The target was a copper chaperone from Streptomycetaceae, possibly one domain of a longer protein. Its binding site comprised an arginine-rich helix with glycines at one end, plus the following loop and strand.

Target sequence: MDEIRYTVQGGDRAGGAGGIRRSLARVDGVHEVTVDPGARTVTVRGSDVEGQQIRAALAEAGYAVVDAAPC

Starting 90-residue minibinder: MLAILRPAERAINNAKSLDDVEDAEAAIIIALNRYKDAGGDPKKYRKAKKVIDKLIRVFDKAIKKGKSIKKMKKILMKYLDKIDKILSSN

Here is the predicted structure of the unmutated complex.
């Protein structure tokens, strides 16, 4: 079980955290998504989650990943 | 309702906004991810995953069409019940 914090930039779509959680939930192995709009971070907890799939899902939602760090 | 699905059921019941119903859909998908990774029956997982794939398509259309929160909650509950029946089957 791994936990990665992604710092994001980009389009601030209406709807907030639910939309981000919805997009990331579709990635295999995701167990928990925590969105902190103030810090502009998305933390993903899961099992064998592929980081490129997280980046692709965020990009599709209009967000670019500018940093990724284990928690 | 199976215990692993209870958080999704609560999220649906408590939803009042578009953000809440989007989060509730995520909770359903996450519950199935957790079922698989907890050693759930692979055959049941495959059946439930097909239901999830359809949920994703139906829910995307509901959002694009601007369906009411009440209608979106009904969609979510319908699909959650289907998944519960699959995972609880003999």
């Amino acid at each position: 079980m791994d936990e990665i914090r992604y710092t994001v930039q980009g389009g601030d779509r209406a709807g907030g955290a639910g939309g981000i959680r919805r997009s990331l939930a579709r990635v295999d192995g995701v167990h928990e998504v925590t969105v902190d709009p103030g810090a502009r971070t998305v933390t993903v907890r899961g099992s064998d989650v592929e980081g490129q799939q997280i980046r692709a899902a965020l990009a599709e939602a209009g967000y670019a990943v500018v940093d990724a760090a284990p928690c | 309702m199976l215990a692993i699905l209870r958080p999704a059921e609560r999220a649906i019941n408590n939803a009042k906004s578009l953000d809440d119903v989007e989060d509730a859909e995520a909770a359903i998908i996450i519950a199935l991810n957790r079922y698989k990774d907890a050693g759930g029956d692979p055959k049941k997982y495959r059946k439930a995953k097909k239901v999830i794939d359809k949920l994703i398509r139906v829910f995307d259309k509901a959002i694009k069409k601007g369906k009411s929160i009440k209608k979106m909650k009904k969609i979510l509950m319908k699909y959650l019940d289907k998944i519960d029946k699959i995972l609880s089957s003999n």

Binder helix 2 ran along the site, with D23 and E25 forming salt bridges to target R21 and R22, and I30 through D37 gathering around target H31. From helix 3, I56 and D60 reached target R26. All structures and binding effects here were computed, not measured. Each variant was compared with its parent, the best design up to that point.

## D23P/I56L

D23P/I56L was predicted to bind far more weakly, and no reliable complex emerged. Proline could not keep the salt bridge to target R21 and may have distorted helix 2, although its effect was not separated from that of I56L.

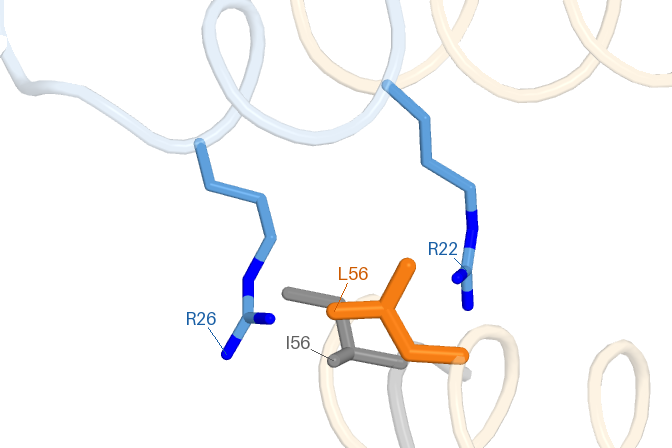
Binder I56L beside target R22 and R26, with the old side chain gray, the new one orange and target residues blue. These views use one predicted model apiece and draw its polar contacts as dashes; the text goes by what most predictions agree on, which may be fewer bonds.

## D23Y/I30M

Tighter binding was predicted for D23Y/I30M, which became the parent. Tyrosine lay against target R21 without the former salt bridge. Methionine kept isoleucine's contacts with target A25 and H31 and added V30 and E32, suggesting that a longer, flexible side chain fitted better between the target's helix and strand.

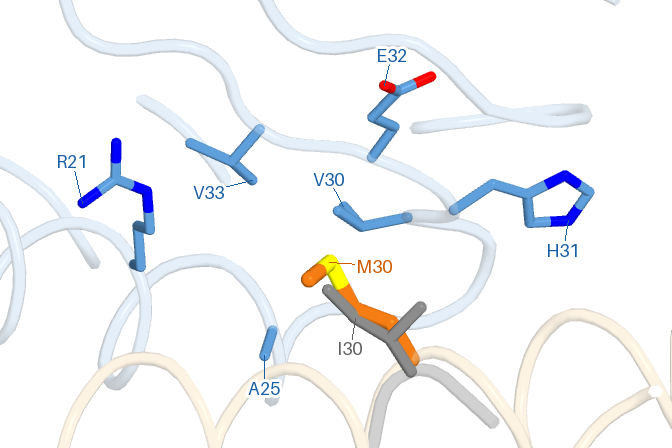
Binder I30M among target A25, V30, H31 and E32.

## Y23L/I56S

Y23L/I56S was predicted to be harmful. Leucine still touched target R21, but serine replaced packing on target R26 with a hydrogen bond, and binder D60 lost its salt bridge to that arginine. The new bond may not have repaid those losses.

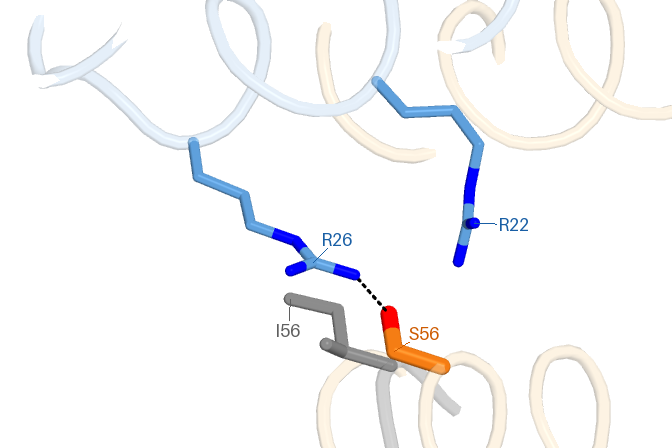
Binder I56S near target R22 and R26.

## E22K/E25D

The E22K/E25D variant was predicted to bind more weakly. Lysine retained contact with target G18 and R22, while the shorter aspartate kept the R22 salt bridge but lost glutamate's packing. Placing a positive charge beside that arginine may also have cost something.

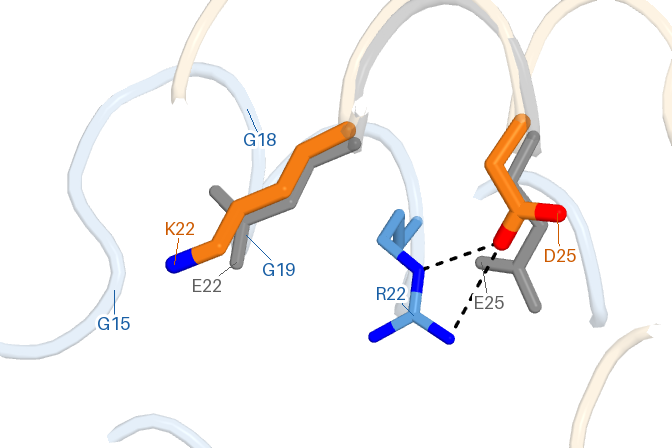
Binder E22K/E25D around target G18, G19 and R22.

## E22F/I29R

For E22F/I29R, predicted binding was much weaker. Phenylalanine touched the same residues as glutamate, and arginine gained a salt bridge to target D28 and a hydrogen bond to the target R26 backbone. Against that, binder N33 lost its bond to the target A25 backbone, and an acid beside target R22 was gone, either of which might have mattered.

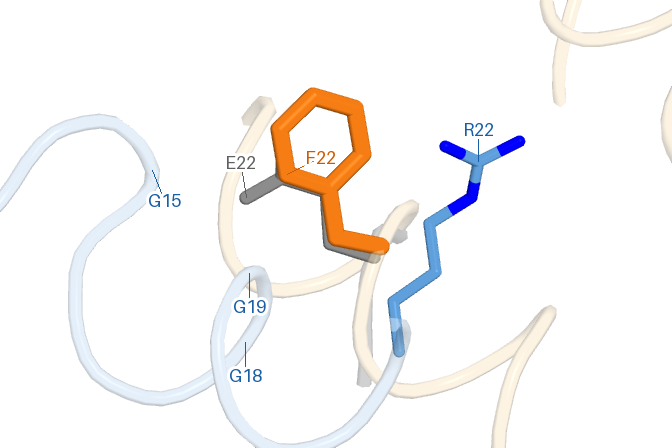
Binder E22F beside target G18, G19 and R22.

## Y23S/D60S

Y23S/D60S was predicted to be helpful and was carried forward with M30. S23 hydrogen-bonded to target R21 in place of tyrosine's packing, and S60 to target R22 in place of salt bridges to R22 and R26. Binder D19 also regained a bond to the target A17 backbone. Small polar groups apparently suited these arginines, though neither serine was tested alone.

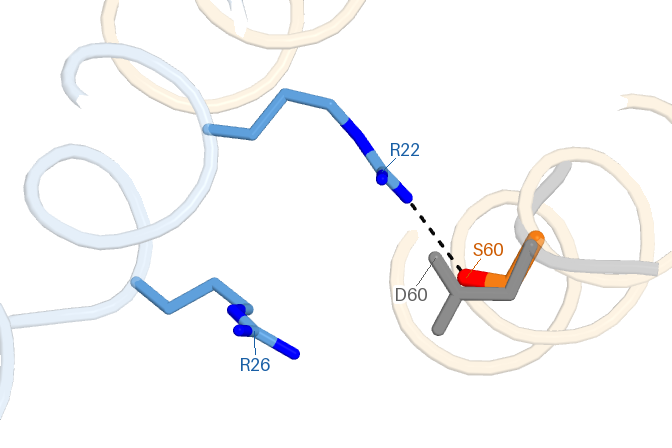
Binder D60S near target R22 and R26.

## D37P/I56A

Weaker binding was predicted for D37P/I56A. Proline lost aspartate's hydrogen bond to target H31 and its contact with target S47, while alanine hardly reached target R26. Both substitutions thinned the interface, and proline may also have strained the helix.

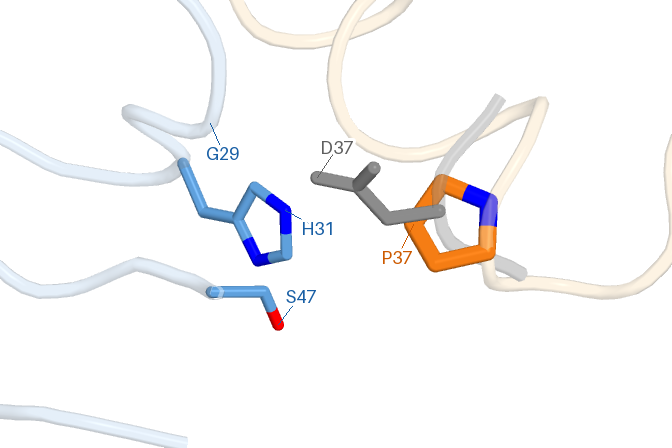
Binder D37P near target G29, H31 and S47.

## I29G/I63L

I29G/I63L was predicted to be harmless, with no clear gain, so the parent stayed. Glycine gave up most of the packing on target A25 and R26, and position 63 only grazed target R22 either way. New contacts from binder N33 to the target V27 backbone and binder A26 to target R22 may have compensated.

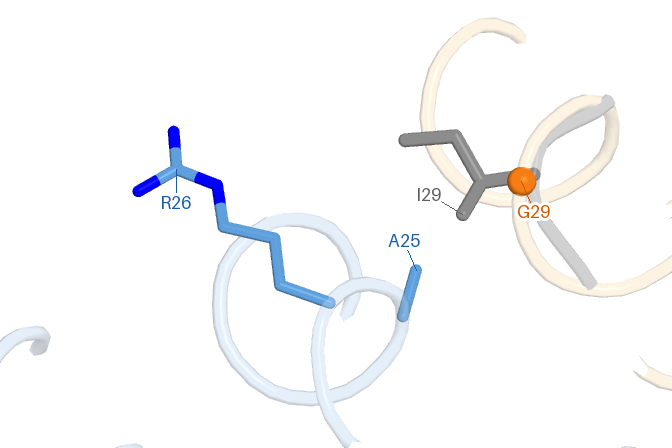
Binder I29G opposite target A25 and R26.

## A26E/I29G

A26E/I29G was predicted to be very harmful and gave no dependable binding pose. Since I29G had just been tolerated, suspicion fell on A26E. The alanine had sat against target R21, probably leaving too little room for glutamate despite its complementary charge.

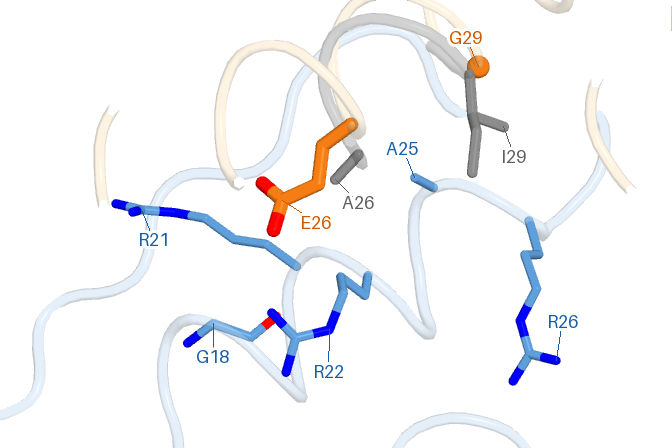
Binder A26E/I29G facing target R21, R22, A25 and R26.

## D37N/S60W

The prediction for D37N/S60W was much weaker binding. Asparagine still touched target H31 but hydrogen-bonded to target S47 instead. Tryptophan lost serine's bond to target R22 and made little contact, so its bulk apparently bought nothing.

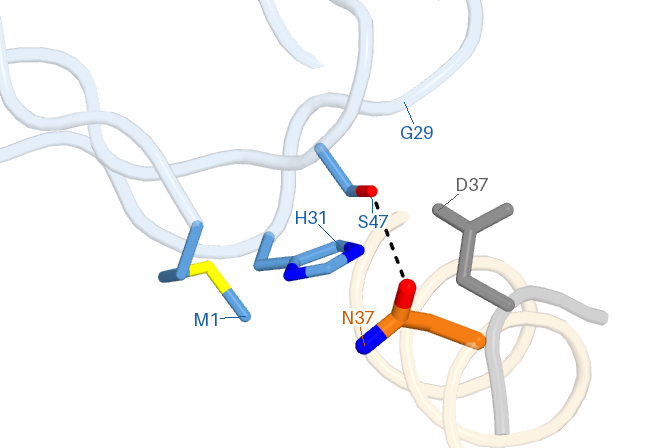
Binder D37N near target G29, H31 and S47.

## S23Q/R34S

S23Q/R34S was predicted to bind far more weakly. Glutamine kept the hydrogen bond to target R21 and added packing, whereas serine lost arginine's packing and backbone bond at target H31. That made R34S the likelier cause, although it was not isolated.

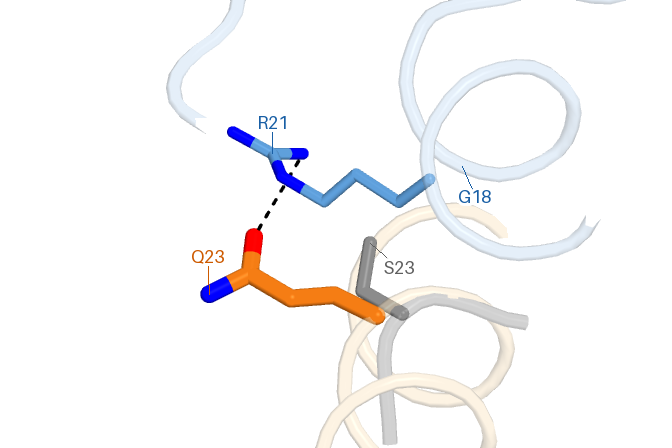
Binder S23Q beside target G18 and R21.

## E22N/A26M

With E22N/A26M, binding was predicted to be much weaker, and the complex could not be modelled confidently. Methionine may have crowded the target helix around R21, while asparagine removed a negative charge near target R22.

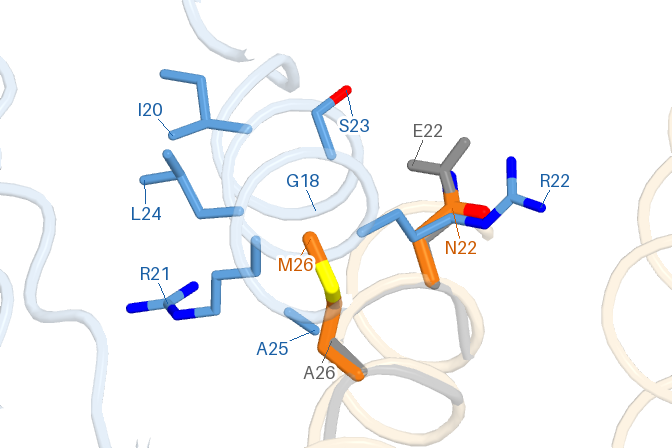
Binder E22N/A26M laid onto the parent's pose, near target G18, R21, R22 and A25.

## I29T/M30A

I29T/M30A was predicted to be harmful. Threonine kept target A25 but lost R26, and alanine retained only target H31 from methionine's broad footprint. Given the earlier tolerance of glycine at 29, shortening M30 was probably the greater cost.

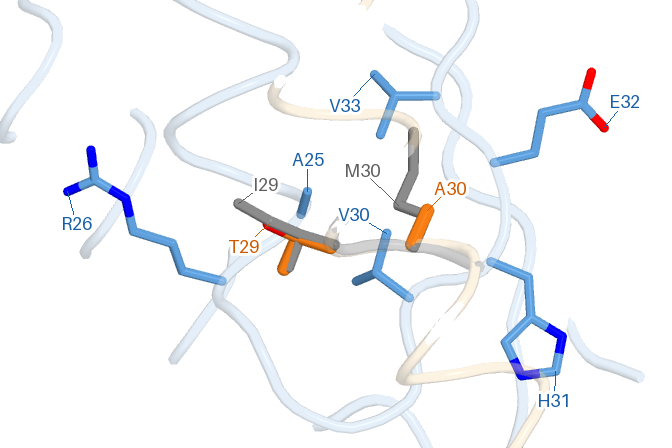
Binder I29T/M30A near target A25, R26, V30 and H31.

## S23D/M30I

Restoring two starting residues with S23D/M30I was predicted to weaken binding greatly. Aspartate recovered the salt bridge to target R21, but isoleucine lost target V30 and E32, and binder R34 came close to the like-charged target R45. The salt bridge evidently did not offset the other changes.

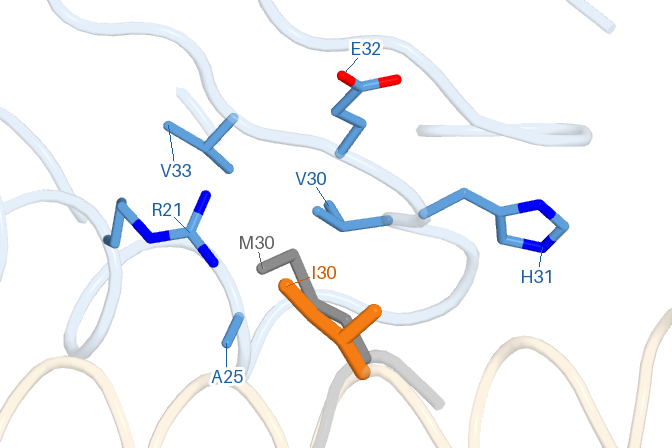
Binder M30I among target A25, V30, H31 and E32.

## A26N/I56M

A26N/I56M was predicted to be strongly harmful, leaving no trustworthy pose. Even asparagine may have been too large for alanine's place against target R21, though methionine could also have disturbed the packing on target R26.

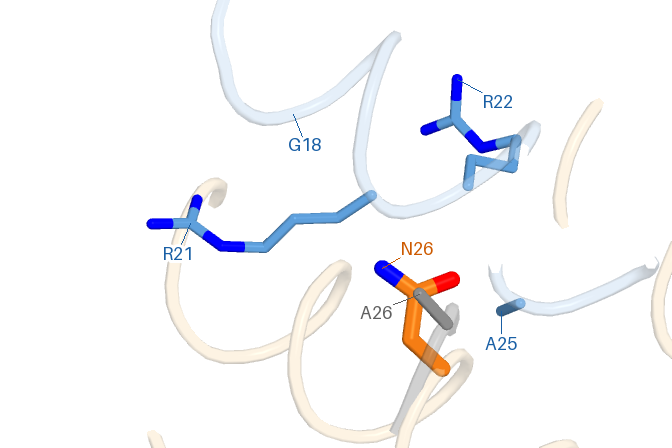
Binder A26N facing target R21, R22 and A25.

## A26Y/F59L

Far weaker binding was predicted for A26Y/F59L, again without a reliable complex. Tyrosine put a large ring where a methyl group had met target R21, plausibly preventing close approach. F59L also removed the ring that had rested on target R22.

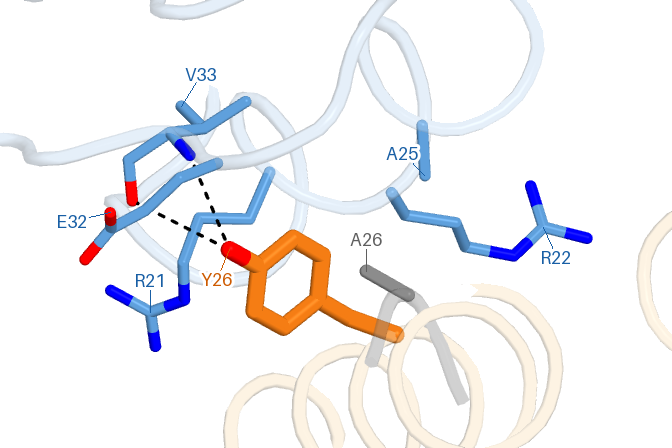
Binder A26Y near target R21, R22 and A25.

## N33F/F59E

N33F/F59E was predicted to bind much more weakly. Phenylalanine at 33 touched target V27 and D28 but could not replace asparagine's hydrogen bonds to the target A25 and V30 backbone. Glutamate at 59 scarcely met target R22, giving up aromatic packing without gaining a salt bridge.

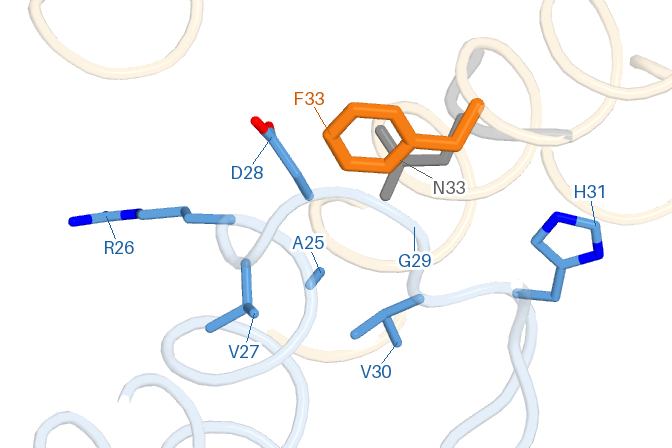
Binder N33F beside target A25, V27, D28 and V30.

## D37S/M72L

D37S/M72L was predicted to leave binding about unchanged and was not kept. Serine lost the packing on target H31 and S47 but preserved the H31 hydrogen bond, suggesting that this bond mattered more than charge. Position 72, in helix 4, had no persistent target contact before or after.

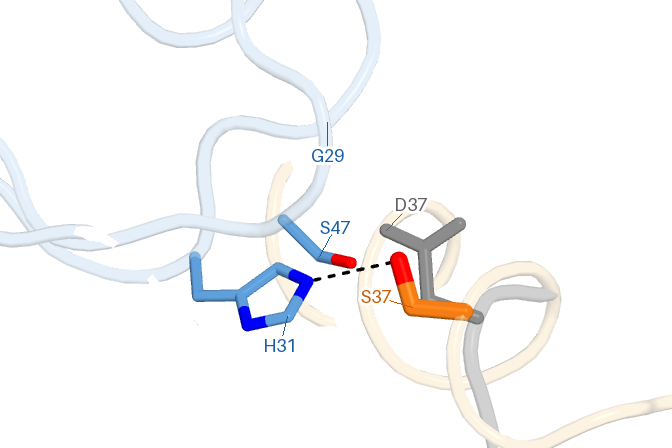
Binder D37S near target G29, H31 and S47.

## What the predictions favored

The best design carried D23S/I30M/D60S and was predicted to bind far more tightly than the start, with a confidently modelled interface.

Final sequence: MLAILRPAERAINNAKSLDDVESAEAAIIMALNRYKDAGGDPKKYRKAKKVIDKLIRVFSKAIKKGKSIKKMKKILMKYLDKIDKILSSN

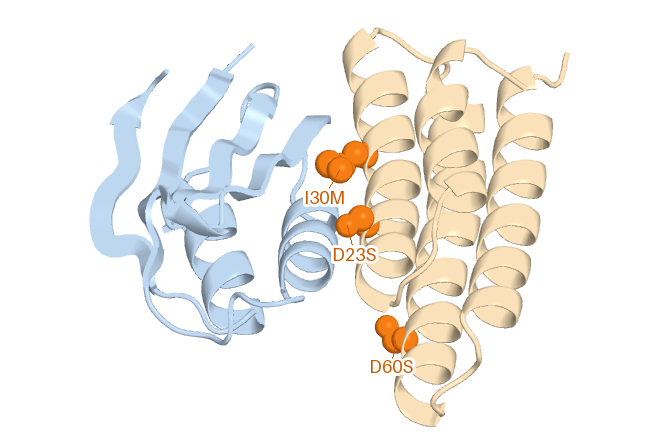
The whole final complex, with the target pale blue, the binder pale orange and side chains differing from the start as orange spheres.

Because substitutions came in pairs, each positional preference was an inference. Along the target helix, the predictions favored alanine at binder position 26, where every larger replacement came with loss of a reliable pose. Around the target arginines, they favored serines at 23 and 60, glutamates at 22 and 25, and packing from I56 and F59. D19, never varied, bonded to the backbone of target A17 and G18.

Toward the target's loop and strand, they favored a long, flexible hydrophobic side chain at binder position 30, backbone hydrogen bonds from N33 and R34, and aspartate or serine at 37 to bond with target H31. Position 29 could tolerate losing its side chain. The changes to avoid were bulk at 26 or 60, proline in helix 2, and giving up backbone hydrogen bonds or close packing in exchange for a salt bridge.